A binder for this site has to cover small nonpolar side chains while satisfying the charged groups and exposed loop backbone around them. The target is a bacterial 16S rRNA (guanine(966)-N(2))-methyltransferase, and the binder is a helical minibinder of 72 residues. All structures here are computed, and each verdict on binding is a prediction from a modeled interface rather than a measurement.

Target sequence: MRIVAGVHGGRRIAAPPGDTTRPTSDRVREALFSVLGPLDDHVVLDLFAGSGALGLEALSRGAARAVFVERDRRALGALRANVATLGLPGERACVRAGDARRVAGDAVGRAEAYDLIFVDPPYRLAAALGAALGATLTGLLGPGARVVTESPRRAPMELTVPLTQERRYGDTLIRIHTAA

Starting binder: MHPVFDDPRVRAIYDEARAQIEEALRRGPGGRAEAERVIDAAWERNRDTYDARTIKYLRWALFKALFRLAKQ

Here is the predicted structure of the unmutated complex.
């Protein structure tokens, strides 16, 4: 995998070892971030970070901070290695080990707000997570914030935050929801 | 500014904290950590006086100010 554009564009990042479940392709990331536009001053939350491809791309494209949530020990190892490889300080790239629901709930309790939230869960969990995360995601939204979901085309993730854009890339469905 | 800042008490908290962030950043690299502590203190001091939405937007606005000021 590679960072597509920005200050780290072209840099290689590690994928999680032995994990073949649904990595977002470089092409899909390129298309997504083209739609998202400039990310200057954005605070980003990557709730199912994996190796950090989405949050790291956002940082490369000008995001001020990204918080990465991941529970899997092997994925955390790859994520931390990628953060180190890119020379990112902790105040820009914050890794939080744990379950996405618990970590997001704790962030609501600390009055954290995000401009851009990525929700790219394991394929089998996507359909159930919209309801499970609902109020928690709403609690994390800054003014005009966007939530980006990735799900299988046949099992879209439904959120109460208004859907504003939808794109299909083969079997992958990308939805962008925008807070009022 | 977000409508929560129509309350002049909230604006005053923001203005004071922003001034402290500016001063902290003038101290060089260690100033970033001090500026973040200013934001945390503003949140902690006021979270029992104002509702959760107001405190979230105050914290958000102060981080935006920090990011913009750190670029100068």
């Amino acid at each position: 995998m590679r960072i597509v554009a920005g200050v780290h564009g072209g840099r290689r990042i590690a994928a999680p070892p032995g994990d073949t479940t649904r990595p977002t392709s470089d092409r899909v990331r390129e298309a997504l971030f083209s739609v998202l536009g400039p990310l200057d001053d954005h605070v980003v939350l990557d709730l199912f970070a994996g190796s950090g491809a989405l949050g790291l791309e956002a940082l490369s494209r000008g995001a001020a901070r990204a918080v990465f949530v991941e529970r899997d020990r092997r994925a955390l190892g790859a994520l931390r290695a990628n953060v180190a490889t890119l020379g990112l300080p902790g105040e820009r790239a914050c890794v939080r080990a744990g379950d996405a629901r618990r970590v997001a709930g704790d962030a609501v309790g600390r009055a954290e707000a995000y401009d851009l939230i990525f929700v790219d869960p394991p394929y089998r969990l996507a359909a159930a997570l919209g309801a499970a995360l609902g109020a928690t995601l709403t609690g994390l939204l800054g003014p005009g914030a966007r939530v980006v979901t990735e799900s299988p085309r046949r099992a879209p993730m439904e959120l109460t935050v208004p859907l504003t854009q939808e794109r299909r890339y083969g079997d992958t469905l990308i939805r962008i929801h925008t807070a009022a | 500014m977000h409508p929560v800042f129509d309350d002049p008490r909230v604006r005053a908290i923001y203005d004071e904290a922003r001034a402290q962030i500016e001063e902290a950043l003038r101290r060089g690299p260690g100033g970033r950590a001090e500026a973040e502590r200013v934001i945390d203190a503003a949140w902690e001091r006021n979270r029992d006086t104002y509702d959760a939405r107001t405190i979230k937007y105050l914290r958000w606005a102060l981080f935006k100010a920090l990011f913009r000021l750190a670029k100068q």

At the start, the binder's helix 3, from K56 to K71, makes most of the contacts, with additions from helix 2 and the N-terminal loop. Each variant is built on the running best and compared with it.

## Variant 1: Y57I

The predicted effect of Y57I is favorable for binding. On helix 3, the tyrosine lies against the target's loop residues G142 and P143, while isoleucine touches only P143. A compact aliphatic group may suit the proline ring better, although the contacts alone do not explain the gain. Y57I is carried forward.

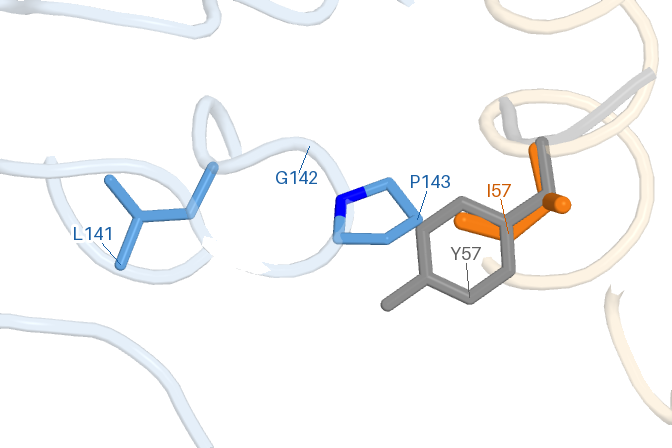
Y57I beside the target's L141, G142 and P143, with the old side chain gray, the new one orange and target residues blue. Throughout, dashed lines are the polar contacts of just the one model drawn; the discussion ignores those that don't recur across predictions.

## Variant 2: H2V and R32Y

Following H2V and R32Y, the binder is expected to bind less tightly. Valine keeps the N-terminal loop's contact with the target's P143. On helix 2, tyrosine removes a positive charge near the target's R65 and rests against its E91, while the binder's F67 picks up R65. Relieving repulsion ought to help, so the loss has no evident cause in these contacts. Neither mutation is kept.

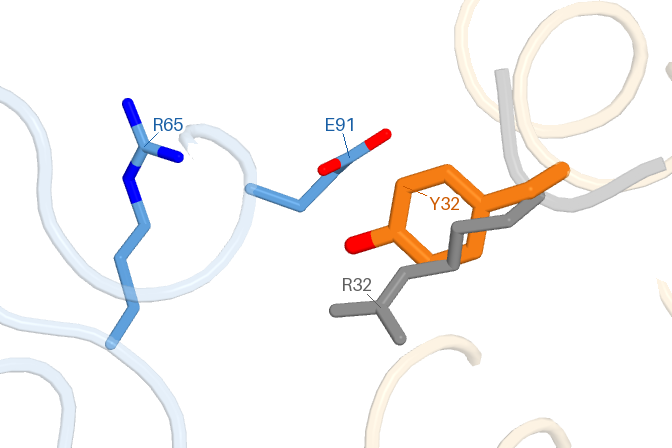
R32Y with the target's R65 and E91.

## Variant 3: E36Y and R59S

With E36Y and R59S, the binder ends up far worse in predicted binding, and no reliable complex emerges. In the running best, E36 on helix 2 forms a salt bridge with the target's R65, and R59 on helix 3 lies against its A111. Tyrosine lacks the charge and serine the reach, so either could contribute. Both are discarded.

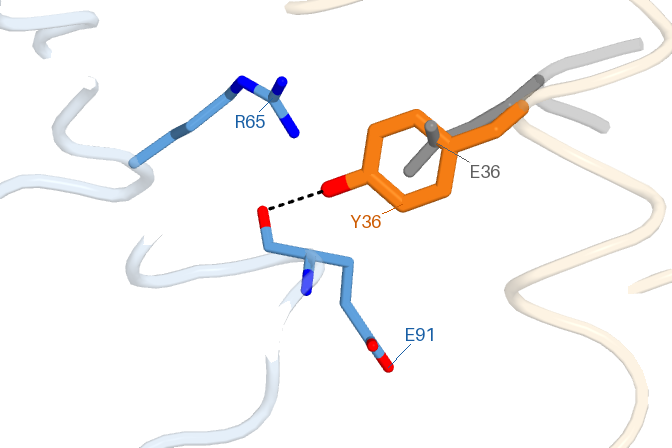
E36Y with the target's R65 and E91.

## Variant 4: R53Q and F63L

For R53Q and F63L, both on helix 3, the computed effect is favorable. Position 53 has no lasting target contact before or after. F63 only grazes the target's R65, whereas leucine settles against V43 on a target strand, a natural aliphatic pairing. The binder's F67 also gains R65, and its W43 loses the target's A111. Leucine offers the more visible explanation, but the mutations are not tested apart. Both join the running best.

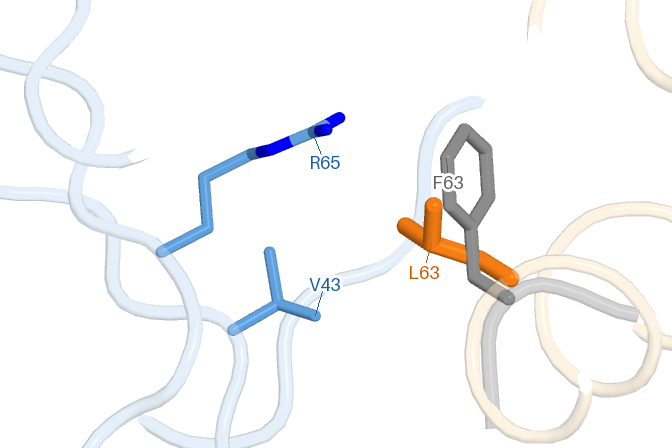
F63L with the target's V43 and R65.

## Variant 5: R68Q and K71R

After R68Q and K71R, the binder should bind about as tightly as the running best, according to the model. Both original residues, near the end of helix 3, form salt bridges with the target's D41. Glutamine only brushes it, while the new arginine preserves the pairing at 71. One positive partner may be enough for this aspartate, or the changes may offset each other. The running best stays.

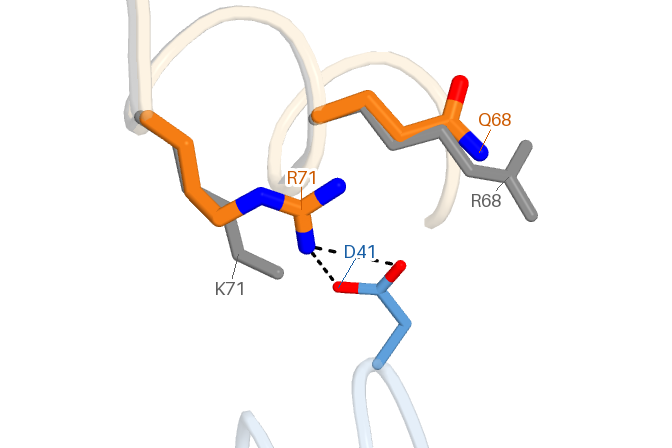
R68Q and K71R with the target's D41.

## Variant 6: F67R and K71R

As for F67R with K71R, predicted binding is much worse, and the model cannot place the binder with confidence. F67 normally covers the target's V43, A64 and R65, so arginine would put a charge on nonpolar surface beside another arginine. K71R kept its salt bridge to D41 in the previous variant, which makes F67R the likelier cause. The pair is dropped.

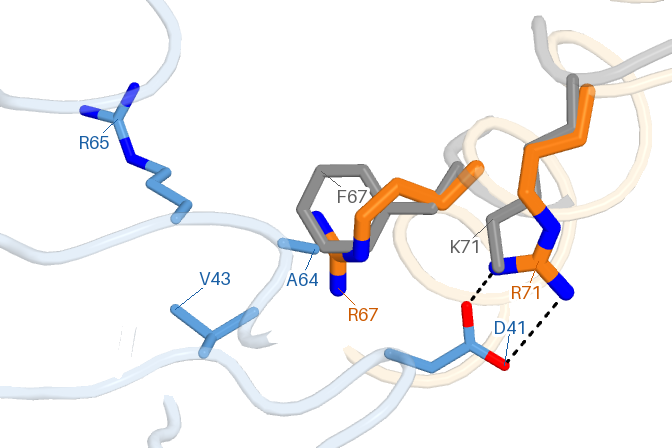
F67R and K71R with the target's D41, V43, A64 and R65.

## Variant 7: R59Y and K71L

The predicted effect of R59Y and K71L is strongly unfavorable, with no dependable binding arrangement. Tyrosine replaces the flexible arginine lying against the target's A111, and leucine cannot keep the lysine's salt bridge to the target's D41. Helix 3 loses positive charge at separate places, and the cost cannot be divided between them. Neither mutation is retained.

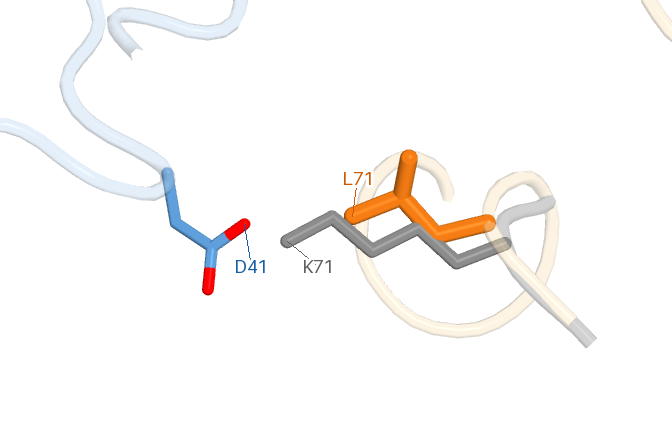
K71L with the target's D41, the variant laid onto the earlier design's pose.

## Variant 8: Y50F

Following Y50F, the binder is predicted to bind about as tightly as before. This residue sits in the loop between helices 2 and 3, and neither ring makes steady contact with the target. Removing the hydroxyl therefore seems to matter little to the interface. Y50 stays.

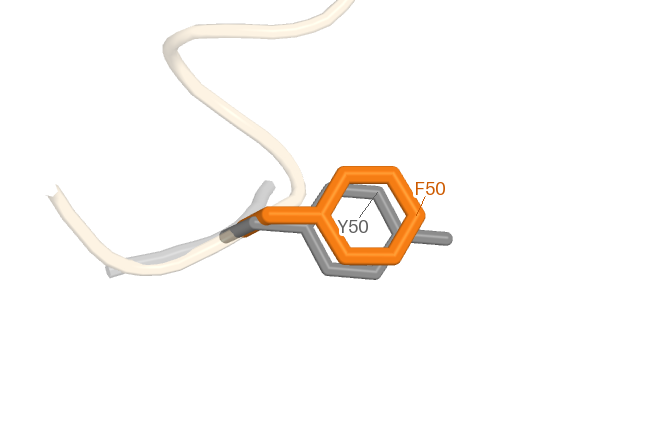
Y50F, with no target residue close enough to be drawn.

## Variant 9: H2Y and W60T

With H2Y and W60T, modeled binding ends up far worse, and the binder's placement becomes uncertain. Both original residues touch the target's P143, and W60, in the middle of helix 3, also covers A113 and donates a hydrogen bond to D115. Threonine is small, polar and a poor helix former, so it may leave this surface unfilled, though H2Y could share the blame. Both are set aside.

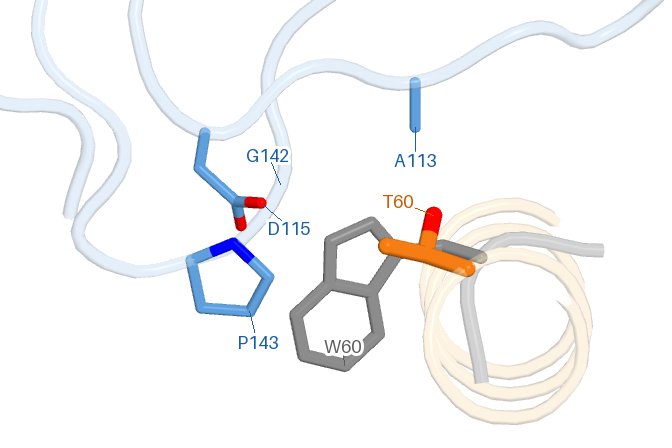
W60T with the target's A113, D115, G142 and P143.

## Variant 10: D48G and W60L

For D48G and W60L, the predicted effect is favorable. Position 48, on helix 2, holds no steady target contact in either form. Leucine at 60 gives up the target's P143 and the hydrogen bond to D115, keeps A113 and adds V43. That hydrogen bond thus appears dispensable here.

Other contacts shift too. The binder's R32 meets the target's E91, W43 regains A111, and R47 hydrogen-bonds to the backbone of G109. The binder's K64 loses its hydrogen bond to the D41 backbone, and F67 leaves V43. A smaller side chain at 60 may let the helices reseat, but D48G could also contribute. Both mutations are carried forward.

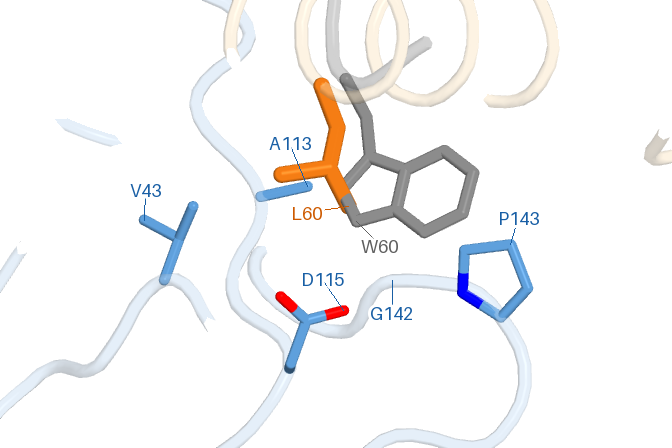
W60L with the target's V43, A113, D115, G142 and P143.

## Variant 11: R59S and L63W

After R59S and L63W, the binder is expected to hold the target less tightly. In the new running best, R59 hydrogen-bonds to the backbone of the target's R110 and lies along E112, forming a salt bridge with it. Serine manages only a hydrogen bond to the A111 backbone. Tryptophan at 63 loses the target's V43 and just skims R65, much as phenylalanine did. The binder's F67 trades E91 for V43, and K56 loses A111. Either mutation could plausibly hurt, and neither is kept.

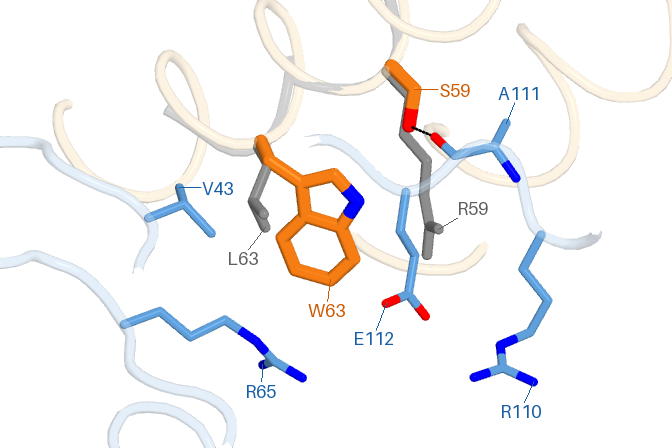
R59S and L63W with the target's V43, R65, R110, A111 and E112.

## Variant 12: R59L and L60V

As for R59L and L60V, the binder fares far worse in the prediction, with no trustworthy complex. Leucine at 59 can neither pair with the target's E112 nor offer a side-chain hydrogen bond to the R110 backbone. Valine at 60 may be too short to span the target's V43 and A113 and, like threonine, has a beta branch that helices disfavor. Both mutations are dropped.

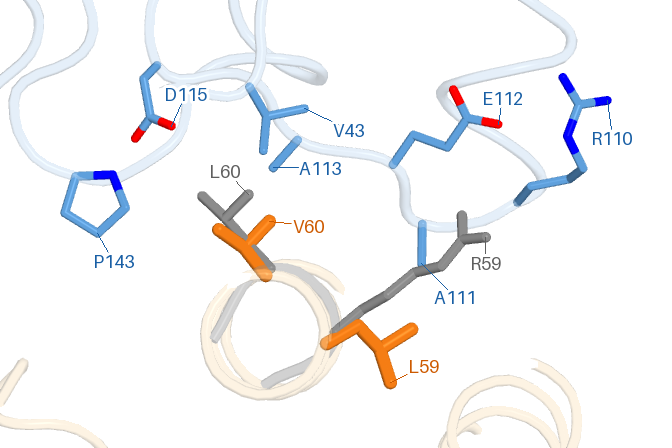
R59L and L60V with the target's V43, R110, A111, E112, A113, D115 and P143, the variant laid onto the earlier design's pose.

## Variant 13: R59H

The computed effect of R59H is strongly unfavorable. Histidine touches the target's A111 and E112 and hydrogen-bonds to the A111 backbone, but it loses the E112 salt bridge and the bond to R110. This variant isolates position 59. It suggests that arginine's reach and charge matter in ways a shorter, mostly neutral ring cannot replace, consistent with the earlier losses involving this position. R59 remains.

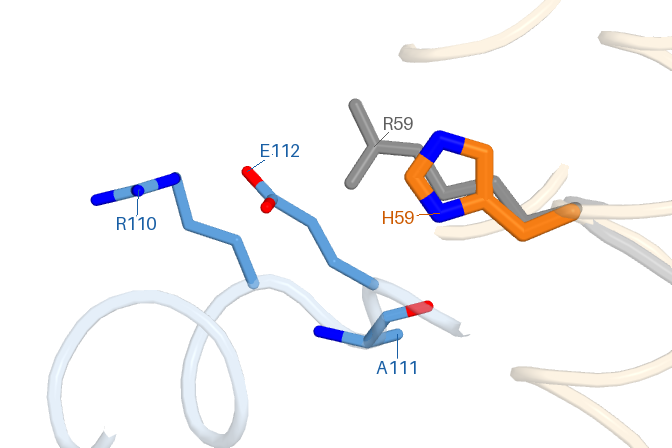
R59H with the target's R110, A111 and E112.

## Variant 14: F67L

Following F67L, predicted binding is about as tight as that of the running best. Leucine keeps the target's A64 and R65 but no longer reaches E91. The binder's K56 also loses A111, and R68 stops packing against D41. Nonpolar bulk at 67 seems to suffice without an aromatic ring. With no clear gain, F67 stays.

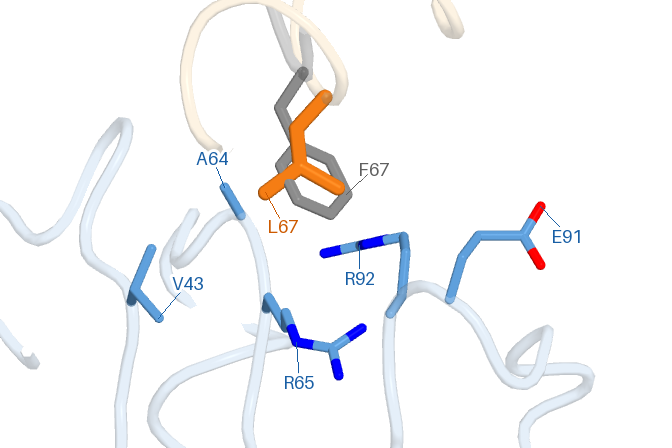
F67L with the target's V43, A64, R65, E91 and R92.

## Variant 15: K64M

With K64M, the binder ends up much worse in modeled binding and finds no convincing position on the target. The lysine on helix 3 lays its carbon chain against the target's V43 and forms a salt bridge with D115. Methionine has similar length but no charge, which points to the salt bridge as the important feature. K64 is retained.

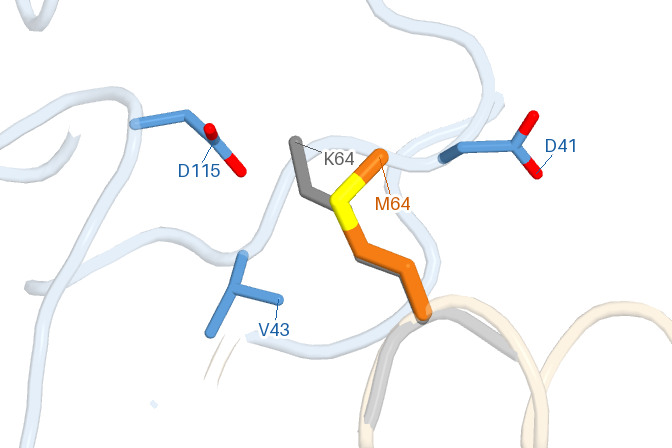
K64M with the target's D41, V43 and D115, the variant laid onto the earlier design's pose.

## Variant 16: F67R

On its own, F67R has a strongly unfavorable predicted effect, and the bound arrangement is again unresolved. Phenylalanine rests on the target's A64, R65 and E91. Arginine might in principle pair with E91, but the tolerance of leucine suggests that this spot needs nonpolar cover, and R65 may repel the added charge. The mutation is discarded.

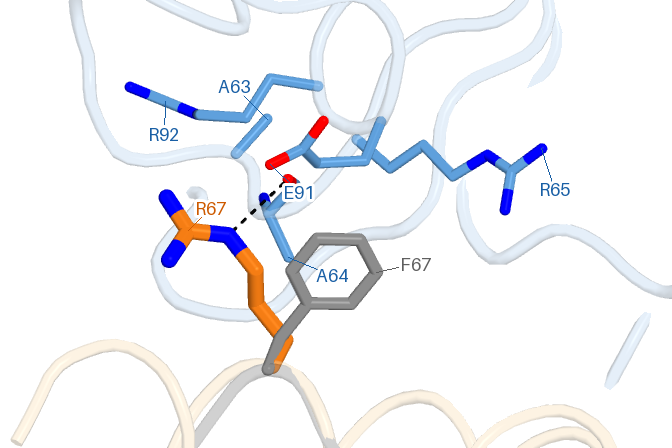
F67R with the target's A63, A64, R65, E91 and R92.

## Variant 17: K56R

After K56R, the binder is predicted to bind about as well as the running best. The lysine on helix 3 lies across the target's A111 and A113 and hydrogen-bonds to the backbone of T138, G139 and L141. Arginine keeps most of this, exchanging the G139 bond for packing. Either long, positive side chain appears to suit these backbone carbonyls. K56 stays.

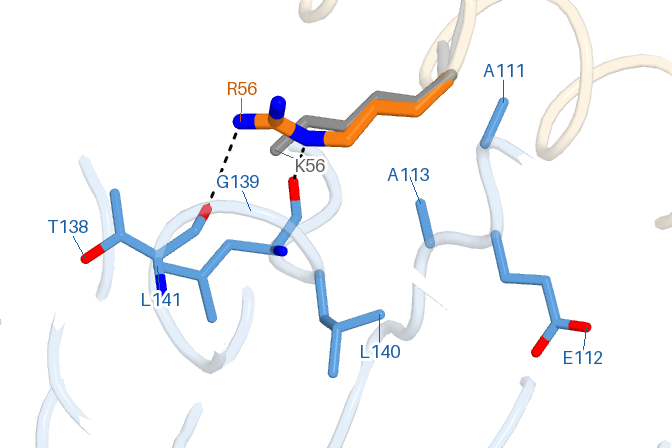
K56R with the target's A111, E112, A113, T138, G139, L140 and L141.

## What this target wants

The best design overall is variant 10, carrying D48G, R53Q, Y57I, W60L and F63L. Its modeled interface is confident, and its predicted binding is far better than that of the starting binder.

Final binder: MHPVFDDPRVRAIYDEARAQIEEALRRGPGGRAEAERVIDAAWERNRGTYDAQTIKILRLALLKALFRLAKQ

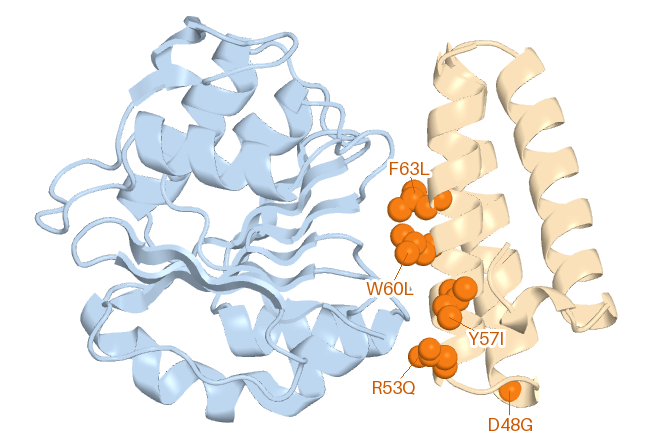
The whole final complex, with the target pale blue, the binder pale orange and side chains that differ from the start as orange spheres.

The predictions favor a helix 3 with a nonpolar center bordered by long, positive side chains. They favor isoleucine at binder position 57 against the target's P143, and either phenylalanine or leucine at 67 over A64 and R65. Leucines at 60 and 63 cover the target's V43, although each arrived with a second mutation.

Around that center, the clearest predicted needs are the binder's R59, for the target's E112 and R110 backbone, and its K64, for D115. Position 56 accepts lysine or arginine for the backbone from T138 to L141, and a positive partner for D41 at 68 or 71 seems worth keeping. From helix 2, R32, W43 and R47 add supporting contacts.

The predictions argue against removing the charge at 59 or 64 and against placing arginine at 67. Less certainly, they disfavor short, beta-branched residues at 60 and bulky aromatic rings at 63.